Scientist: The target is a winged helix-turn-helix domain-containing protein from Bacillota: MMNLNRNNTHIRRTPVPTDLLLNPHLSNDAKAAAAILYTYDDSRWSLAEMAAGLHTTEEKLSEIFSVLNEWGYLNIHFEDGVSVLMLL

The starting nanobody, numbered sequentially along its chain, is: EVQLLESGGGEVQPGGSLRLSCAASGFTVSDAMMSWYRQAPGKQREWVSEITRRGRTNYAESVKGRFTISRDNAKNTLYLQMSSLRAEDTAVYYCAKGSGFSFDEDDYHWGQGTLVTVKP

Co-folded model of the target and the binder:
Amino acid sequence: MMNLNRNNTHIRRTPVPTDLLLNPHLSNDAKAAAAILYTYDDSRWSLAEMAAGLHTTEEKLSEIFSVLNEWGYLNIHFEDGVSVLMLL
Amino acid sequence: EVQLLESGGGEVQPGGSLRLSCAASGFTVSDAMMSWYRQAPGKQREWVSEITRRGRTNYAESVKGRFTISRDNAKNTLYLQMSSLRAEDTAVYYCAKGSGFSFDEDDYHWGQGTLVTVKP
């Protein structure tokens, strides 16, 4: 048994959809990647930069994005020749 | 060889409806992420809708509630049901087959497009 105690006054926090974090069909790696994506601002990011920040490969990250897309947590499409990653 | 053949475009009055079709060959439509894009005169191509391999759908905000993407796996065909059409929906509509989760448009396969004109 453990007691979880939240102290909100000293730690920066990033909102992440609770149903994503509790989704039993997502791997822990996918949940971690998704949570980190919610820390990113609305600036331009490369797949290589994101993979480096997550300490993973571009191949593994692309696979994670595909799974998150299938579950409705993100999509990626193209506008004006630029990739757009949209967190849902 | 992957081929995508759009049809069903035409002229329509505001508030009208059209159904676009995209006949696919060289692959099974349910094995790929499929999408619709459109390009209005003088504008860049914009994303309209997608359907994932598992069948989840997403829509651009400008068409949400008016357009419905679907597929018929027996006919190997992707559809876009458009209703409540507006002048700003006038565009050439393109069917696209994704190539995994790619950051490169050139990895997609594109149809030739079908013109939708909404009369003023």
């Amino acid at each position: 048994m453990m007691n979880l105690n939240r102290n909100n006054t000293h730690i920066r926090r990033t909102p992440v959809p609770t149903d994503l974090l509790l989704n039993p069909h997502l791997s822990n790696d996918a949940k971690a990647a998704a949570a980190i994506l919610y820390t990113y601002d609305d600036s331009r990011w490369s797949l290589a930069e994101m993979a480096a920040g997550l300490h993973t490969t571009e191949e593994k990250l692309s696979e994670i994005f595909s799974v998150l897309n299938e579950w409705g947590y993100l999509n990626i499409h193209f506008e004006d020749g630029v990739s757009v990653l949209m967190l849902l | 060889e992957v081929q995508l053949l759009e049809s069903g475009g035409g002229e329509v009055q505001p508030g009208g409806s059209l159904r676009l079709s995209c006949a696919a060959s060289g692959f099974t439509v349910s094995d790929a992420m499929m999408s619709w894009y459109r390009q209005a005169p003088g504008k860049q191509r914009e994303w309209v809708s997608e359907i994932t391999r598992r069948g989840r759908t997403n829509y651009a905000e400008s068409v949400k509630g008016r357009f419905t993407i679907s597929r018929d796996n027996a006919k190997n065909t992707l559809y876009l049901q458009m209703s409540s059409l507006r002048a700003e929906d006038t565009a050439v509509y393109y069917c696209a087959k994704g190539s995994g989760f790619s950051f490169d448009e050139d990895d997609y396969h594109w149809g030739q497009g079908t013109l939708v004109t909404v009369k003023p």

Colleague: Every structure and outcome here is a computed view of the interface, not a laboratory measurement.

Scientist: The first trial is D104→M, in the binder's CDR3. The aspartate only grazes target F78. What happens?

Colleague: Predicted affinity falls, and the variant has no reliable placement on the target. So faint an original contact doesn't explain the loss.

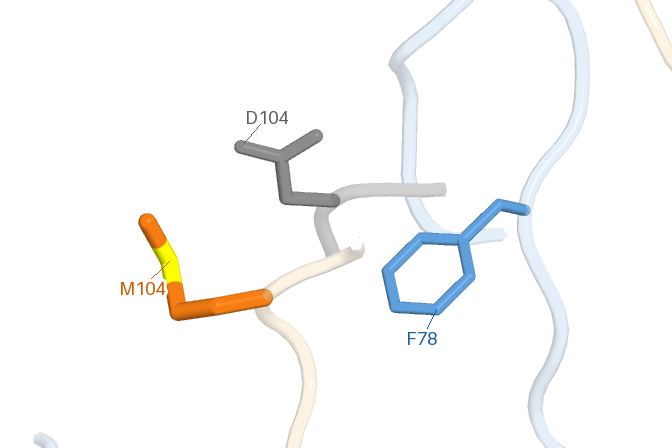
D104→M near target F78, with the old side chain gray, the new one orange and target residues blue. Each close-up shows one of several predicted models, with close polar atoms joined by dashes; the text counts only contacts that most of the models share.

Scientist: What about R53→A in CDR2, where the backbone hydrogen-bonds to target E70?

Colleague: Computed binding stays about level, so arginine remains. Alanine makes no lasting contact, and binder T52 also loses its hydrogen bond to target E70, suggesting that these bonds contribute little.

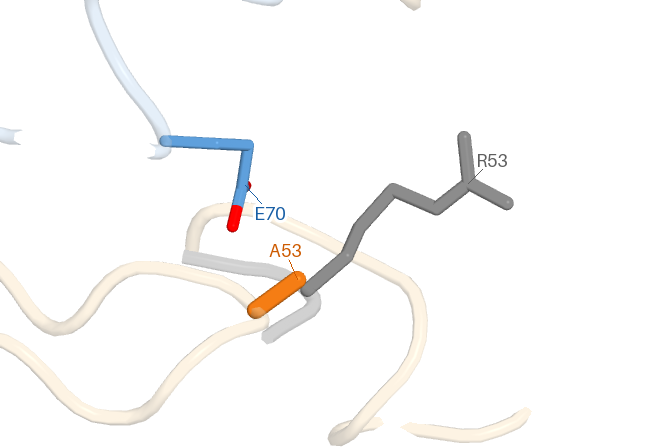
R53→A beside target E70.

Scientist: Now take T52→R, N58→H, F101→H and F103→Y together. In CDR2, T52 hydrogen-bonds to target E70, and N58 brushes target N69, N75 and L88. In CDR3, F101 lies against target F65, S66, L74 and I76, while F103 meets target L47, F65 and I76 and bonds through its backbone to S83.

Colleague: The combination is inferior by the score, with no dependable pose. More polar rings may suit that largely hydrophobic patch poorly, but no substitution can be singled out.

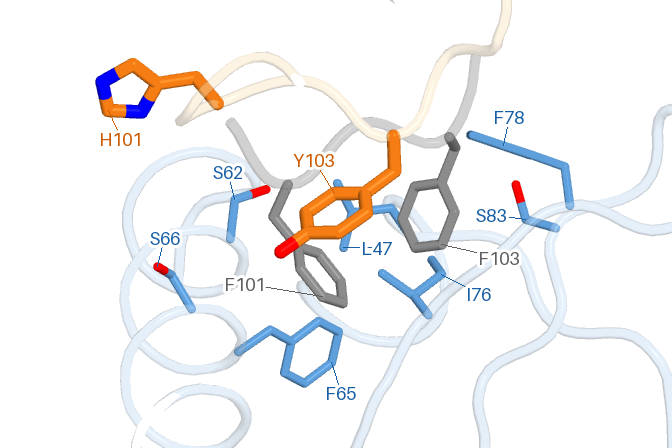
F103→Y and F101→H overlaid on the earlier pose, near target L47, F65 and I76.

Scientist: R56 in CDR2 rests against target W71 and G72. What does R56→F do?

Colleague: Predicted affinity rises, and this becomes the working design. Phenylalanine keeps both contacts and adds target E70. Binder T52 now touches target N69 and shifts its hydrogen bond to the E70 backbone, while binder R53 and R54 lose their backbone bonds to E70. A flat ring probably covers the tryptophan and glycine better than a flexible, charged chain.

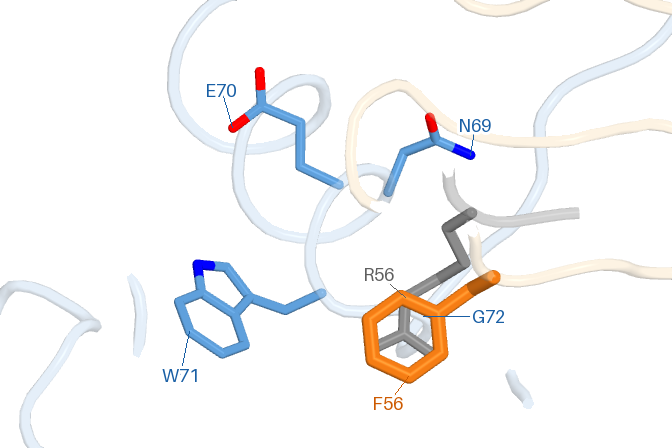
R56→F with target N69, E70, W71 and G72.

Scientist: How do R53→E, R54→F, G100→S and E105→H fare? R53 forms a salt bridge with target E70, R54 leans on target E70 and W71, G100 has no stable partner, and E105 touches target F78.

Colleague: Computed binding goes down sharply, and no clear pose emerges. Glutamate at 53 might repel target E70, though the other substitutions could matter too.

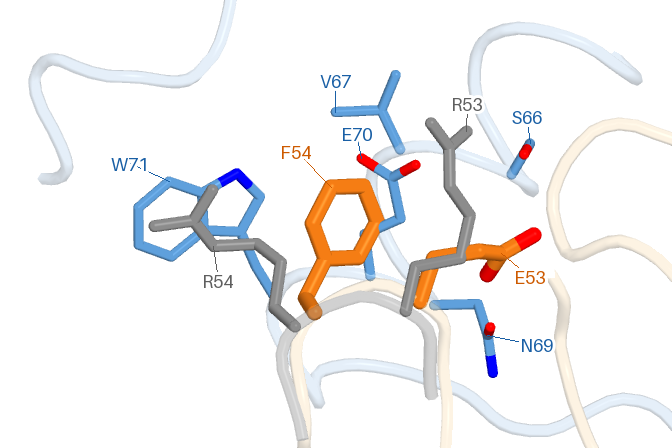
R54→F and R53→E overlaid on the earlier pose, near target E70 and W71.

Scientist: And D31→Y, M33→K, D104→S and Y108→S? In CDR1, D31 has no regular contact and M33 skims target N69 and I76. In CDR3, D104 grazes target F78 and Y108 sits against it.

Colleague: That set is computed to be strongly unfavorable, without a trustworthy pose. Removing the ring beside target F78 is one possible cause.

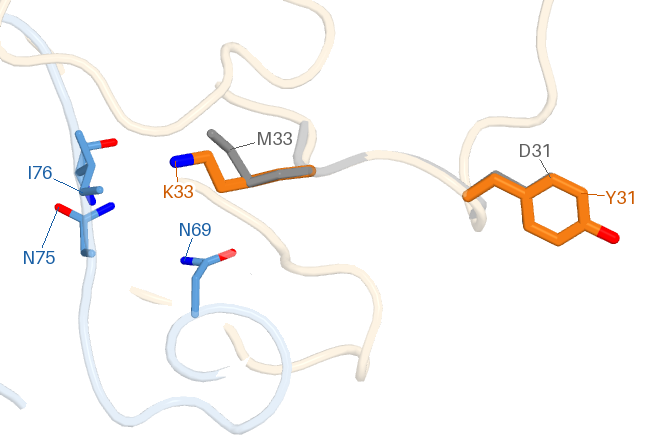
M33→K and D31→Y overlaid on the earlier pose, near target N69, N75 and I76.

Scientist: What if D104→Y alone replaces that aspartate at the edge of target F78?

Colleague: Predicted affinity is essentially unchanged, and the substitution isn't kept. Tyrosine only brushes target E58 and F78, so its ring apparently finds little to cover.

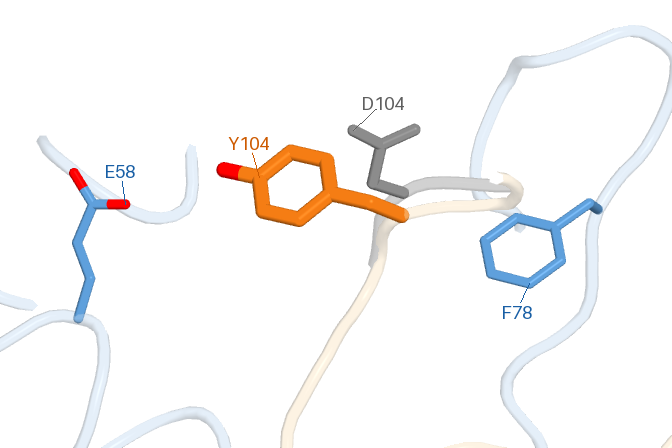
D104→Y with target E58 and F78.

Scientist: Consider E50→S, R53→Y, R54→I and F103→S. E50 in CDR2 hydrogen-bonds to target N69 and N75. R53 pairs with target E70, R54 touches target E70 and W71, and F103 contacts target L47, F65, I76 and S83.

Colleague: The variant is far inferior by the score and can't be placed reliably. It strips away charged groups and hydrophobic bulk together, and either loss could be responsible.

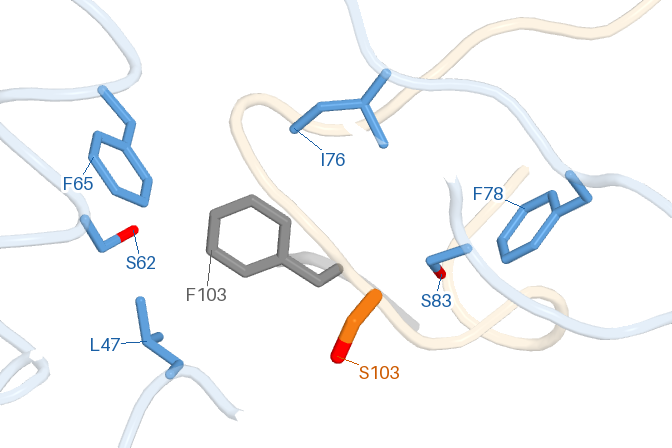
F103→S near target L47, F65, I76 and S83.

Scientist: Y108 lies against target F78. How does Y108→E turn out?

Colleague: Predicted affinity falls steeply, leaving no convincing pose. A carboxylate is probably a poor replacement for a ring against that nonpolar side chain.

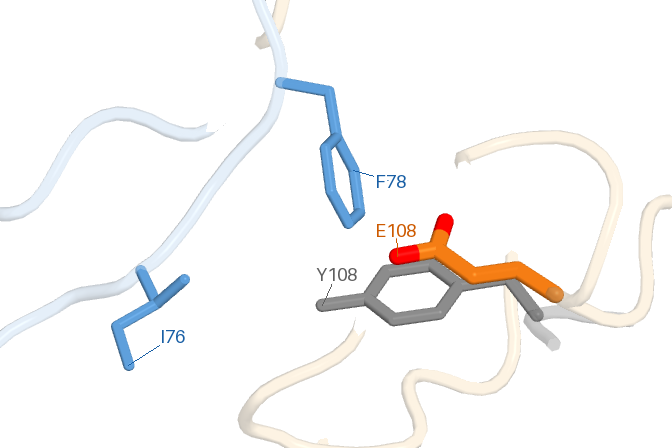
Y108→E overlaid on the earlier pose, near target I76 and F78.

Scientist: And Y108→W, at the same contact with target F78?

Colleague: Computed binding goes up, so W108 joins F56 in the working design. Tryptophan still meets target F78, although binder F103 loses touch with target L47. With no new partner, the gain may come from the broader aromatic surface.

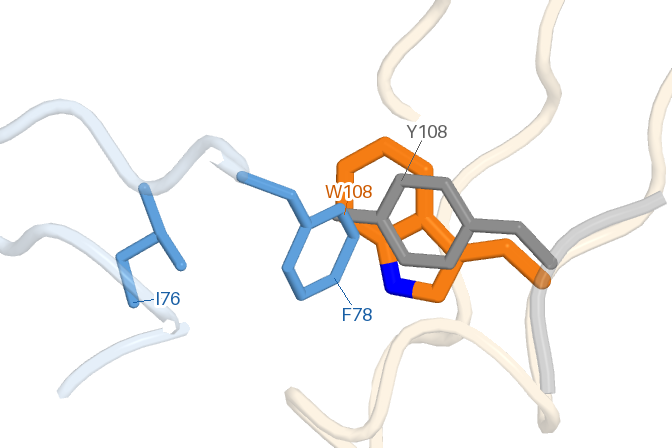
Y108→W with target I76 and F78.

Scientist: F103 now sits against target S62, F65 and I76, with its backbone bonded to S83. What comes of F103→H?

Colleague: It is computed to be highly unfavorable, and the pose becomes uncertain. Histidine is aromatic but smaller and more polar, which suggests that this site needs a hydrophobic side chain.

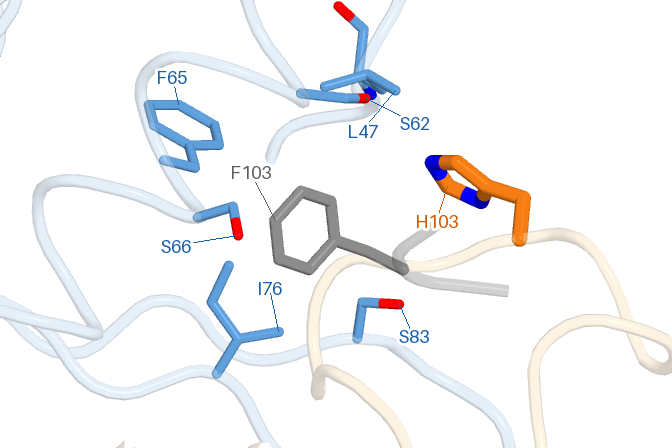
F103→H overlaid on the earlier pose, near target S62, F65, I76 and S83.

Scientist: Suppose E50→D, F56→E, G100→T and F103→L come together. E50 bonds to target N69 and N75, F56 covers target W71 and G72, G100 skims target S66, and F103 has the contacts just described.

Colleague: Predicted affinity falls a long way, with no settled pose. Shortening residue 50 or making 56 acidic could disrupt their contacts, but this trial can't separate the effects.

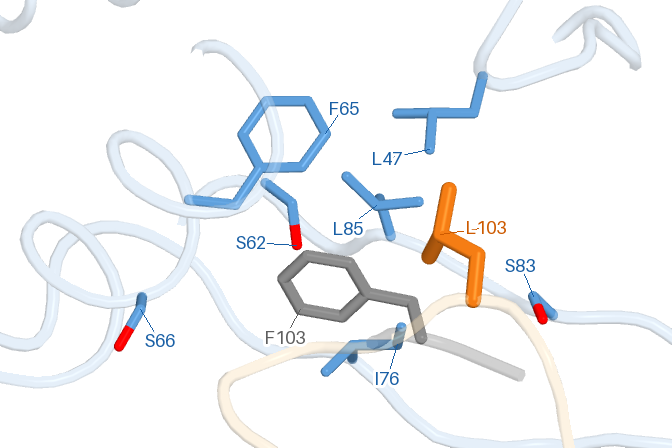
F103→L near target L47, S62, F65 and I76.

Scientist: What about D104→V, where aspartate just reaches target F78?

Colleague: The two are about equal by the score, so the working design stands. Valine's contact with target F78 is just as marginal.

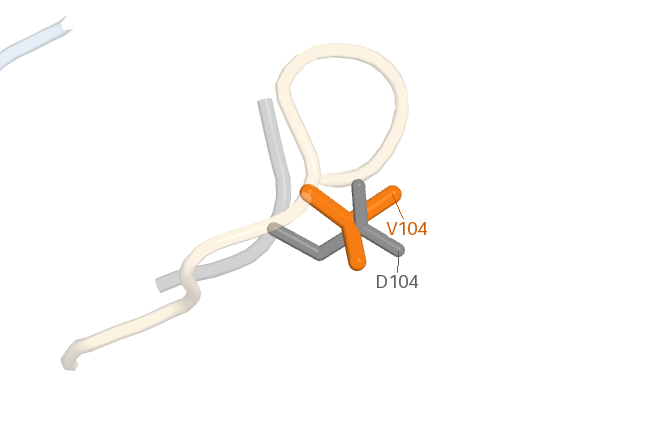
D104→V, with no target residue close enough to draw.

Scientist: Next are E50→L, R54→L, F101→Y and W108→I. E50 bonds to target N69 and N75, R54 meets target E70 and W71, F101 now touches target E63, and W108 rests on target F78.

Colleague: Computed binding goes down heavily, and the binder shifts. L50 touches target N75 without the hydrogen bonds, L54 and I108 keep their predecessors' partners, and Y101 meets target F65 and S66. Binder W47 loses target N75, and binder F103 loses target S62 and the bond to S83. The missing hydrogen bonds and smaller residue 108 may both contribute.

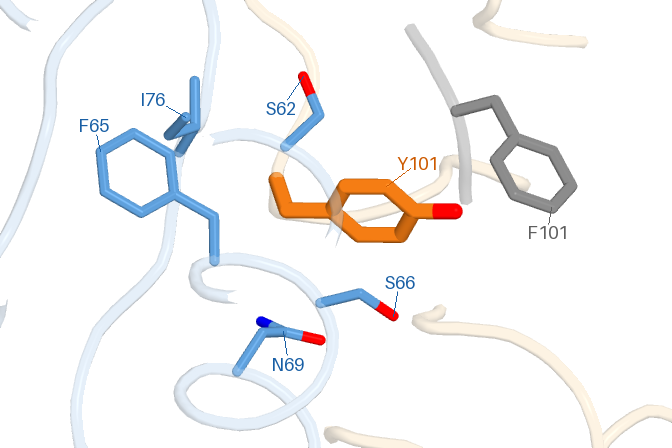
F101→Y with the old binder overlaid on the new pose, near target F65 and S66.

Scientist: How about M33→N, G98→K, F103→L and D104→V? M33 brushes target N69 and I76, and G98 in CDR3 has no consistent contact. F103 meets target S62, F65, I76 and S83, and D104 grazes target F78.

Colleague: This variant is superior by the score, and all four enter the working design. N33 hydrogen-bonds to target N69, and K98 to target S66. L103 fits against target L47, S62 and I76 and keeps the backbone bond to S83, while V104 stays peripheral. Binder F101 gains a backbone bond to target S66 and binder W108 reaches target I76, though binder T52 loses target N69. The added hydrogen bonds plausibly help, but the credit belongs to the set.

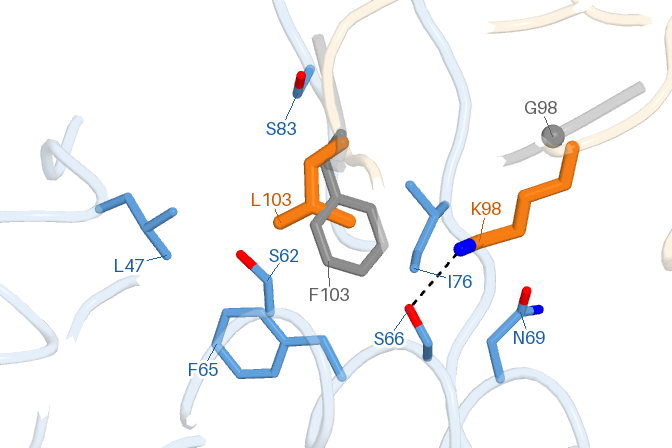
F103→L and G98→K with target L47, S62, S66, I76 and S83.

Scientist: F56 covers target W71 and G72. What follows from F56→T?

Colleague: Predicted affinity falls markedly, with no reliable pose. Threonine is probably too short to cover a surface that both arginine and phenylalanine reach.

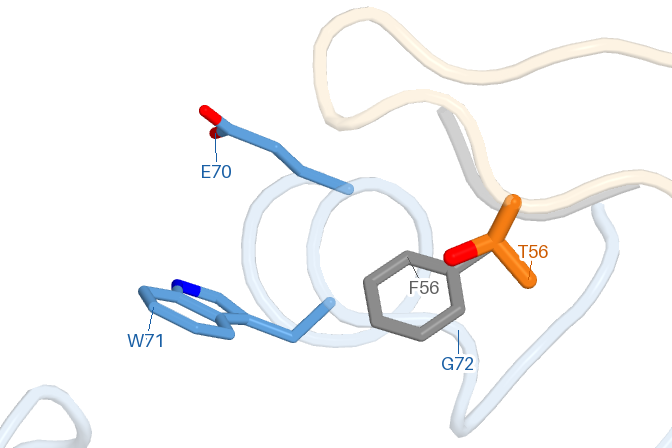
F56→T overlaid on the earlier pose, near target E70, W71 and G72.

Scientist: Take N33→K, K98→F, V104→K and W108→E. N33 and K98 bond to target N69 and S66 respectively, V104 skims target F78, and W108 spans target I76 and F78.

Colleague: Together they are computed to be very unfavorable, and the placement is unclear. Glutamate at 108 is already damaging alone, and replacing the hydrogen-bonding residues may add to that.

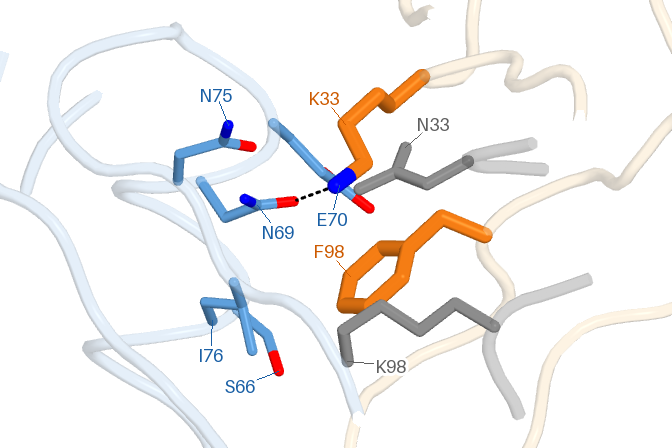
K98→F and N33→K near target S66 and N69.

Scientist: What of E50→S, R54→E, N58→M and W108→L? E50 bonds to target N69 and N75, and R54 touches target W71 and forms a salt bridge with E70. N58 meets target L88, and W108 target I76 and F78.

Colleague: Computed binding goes down greatly, with no credible pose. Lost hydrogen bonds, repulsion from target E70 and a missing ring are all possible reasons.

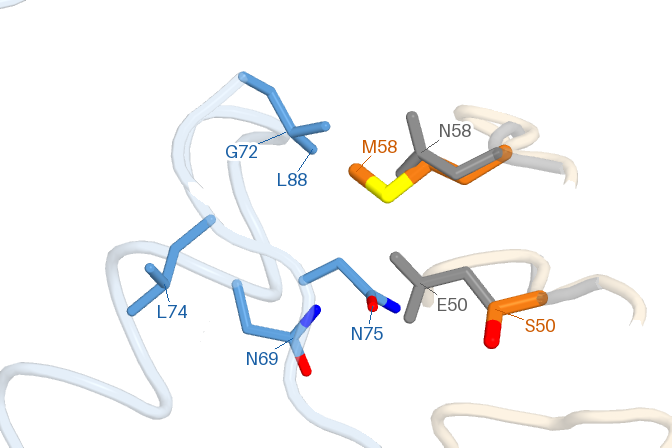
E50→S and N58→M overlaid on the earlier pose, near target N69, N75 and L88.

Scientist: And W108→V alone, replacing the ring against target I76 and F78?

Colleague: It is much inferior by the score. Valine retains only target F78. Binder Y37 loses that same partner, and binder R53's packing and R54's salt bridge with target E70 disappear. New contacts from binder T52, F56 and K98 to target N69, E70 and the I76 backbone, respectively, don't compensate. Hydrophobicity without a large ring seems insufficient here.

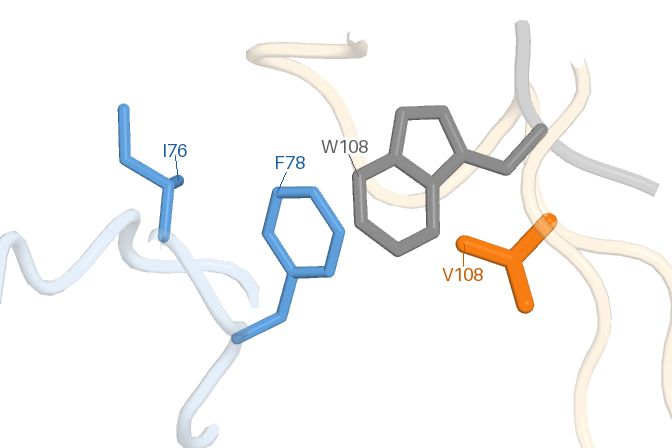
W108→V with target I76 and F78.

Scientist: Which design is best overall?

Colleague: The working design with M33→N, R56→F, G98→K, F103→L, D104→V and Y108→W. Its predicted affinity is far above the start's, and its interface is modelled with moderate confidence: EVQLLESGGGEVQPGGSLRLSCAASGFTVSDANMSWYRQAPGKQREWVSEITRRGFTNYAESVKGRFTISRDNAKNTLYLQMSSLRAEDTAVYYCAKKSGFSLVEDDWHWGQGTLVTVKP

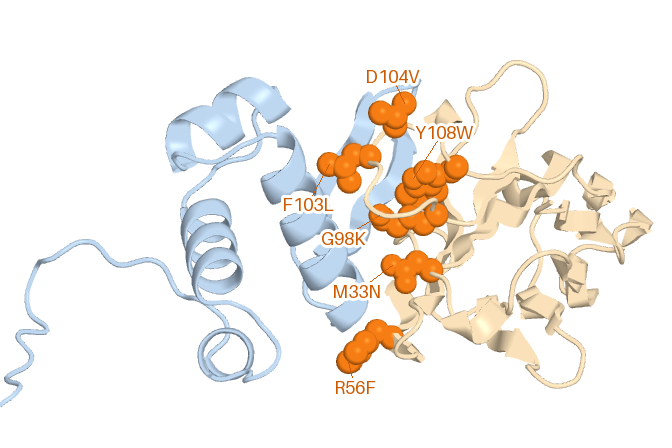
The final complex, with the target pale blue, the binder pale orange and side chains that differ from the start as orange spheres.

Scientist: So what does this target want from a binder?

Colleague: The predictions most clearly favor large aromatics at two binder positions: tryptophan at 108, against target I76 and F78, and phenylalanine at 56, over target W71 and G72. Position 103 suits a hydrophobic residue, phenylalanine or, in the final combination, leucine. Binder framework residues Y37, W47 and W110 add contacts along the target's strands, though none is varied.

The favored design also has hydrogen-bonding side chains: binder N33 and E50 for target N69, E50 for target N75, and K98 for target S66. Binder R53 and R54 pair with target E70. Support for these comes from combined substitutions, and alanine at 53 is tolerated in the starting design. No single substitution at 104 brings a gain.

The predictions argue against short side chains at 56 and 108, an acid at 108, histidine at 103 and methionine at 104, and, less certainly, against replacing binder E50 or placing acids opposite target E70.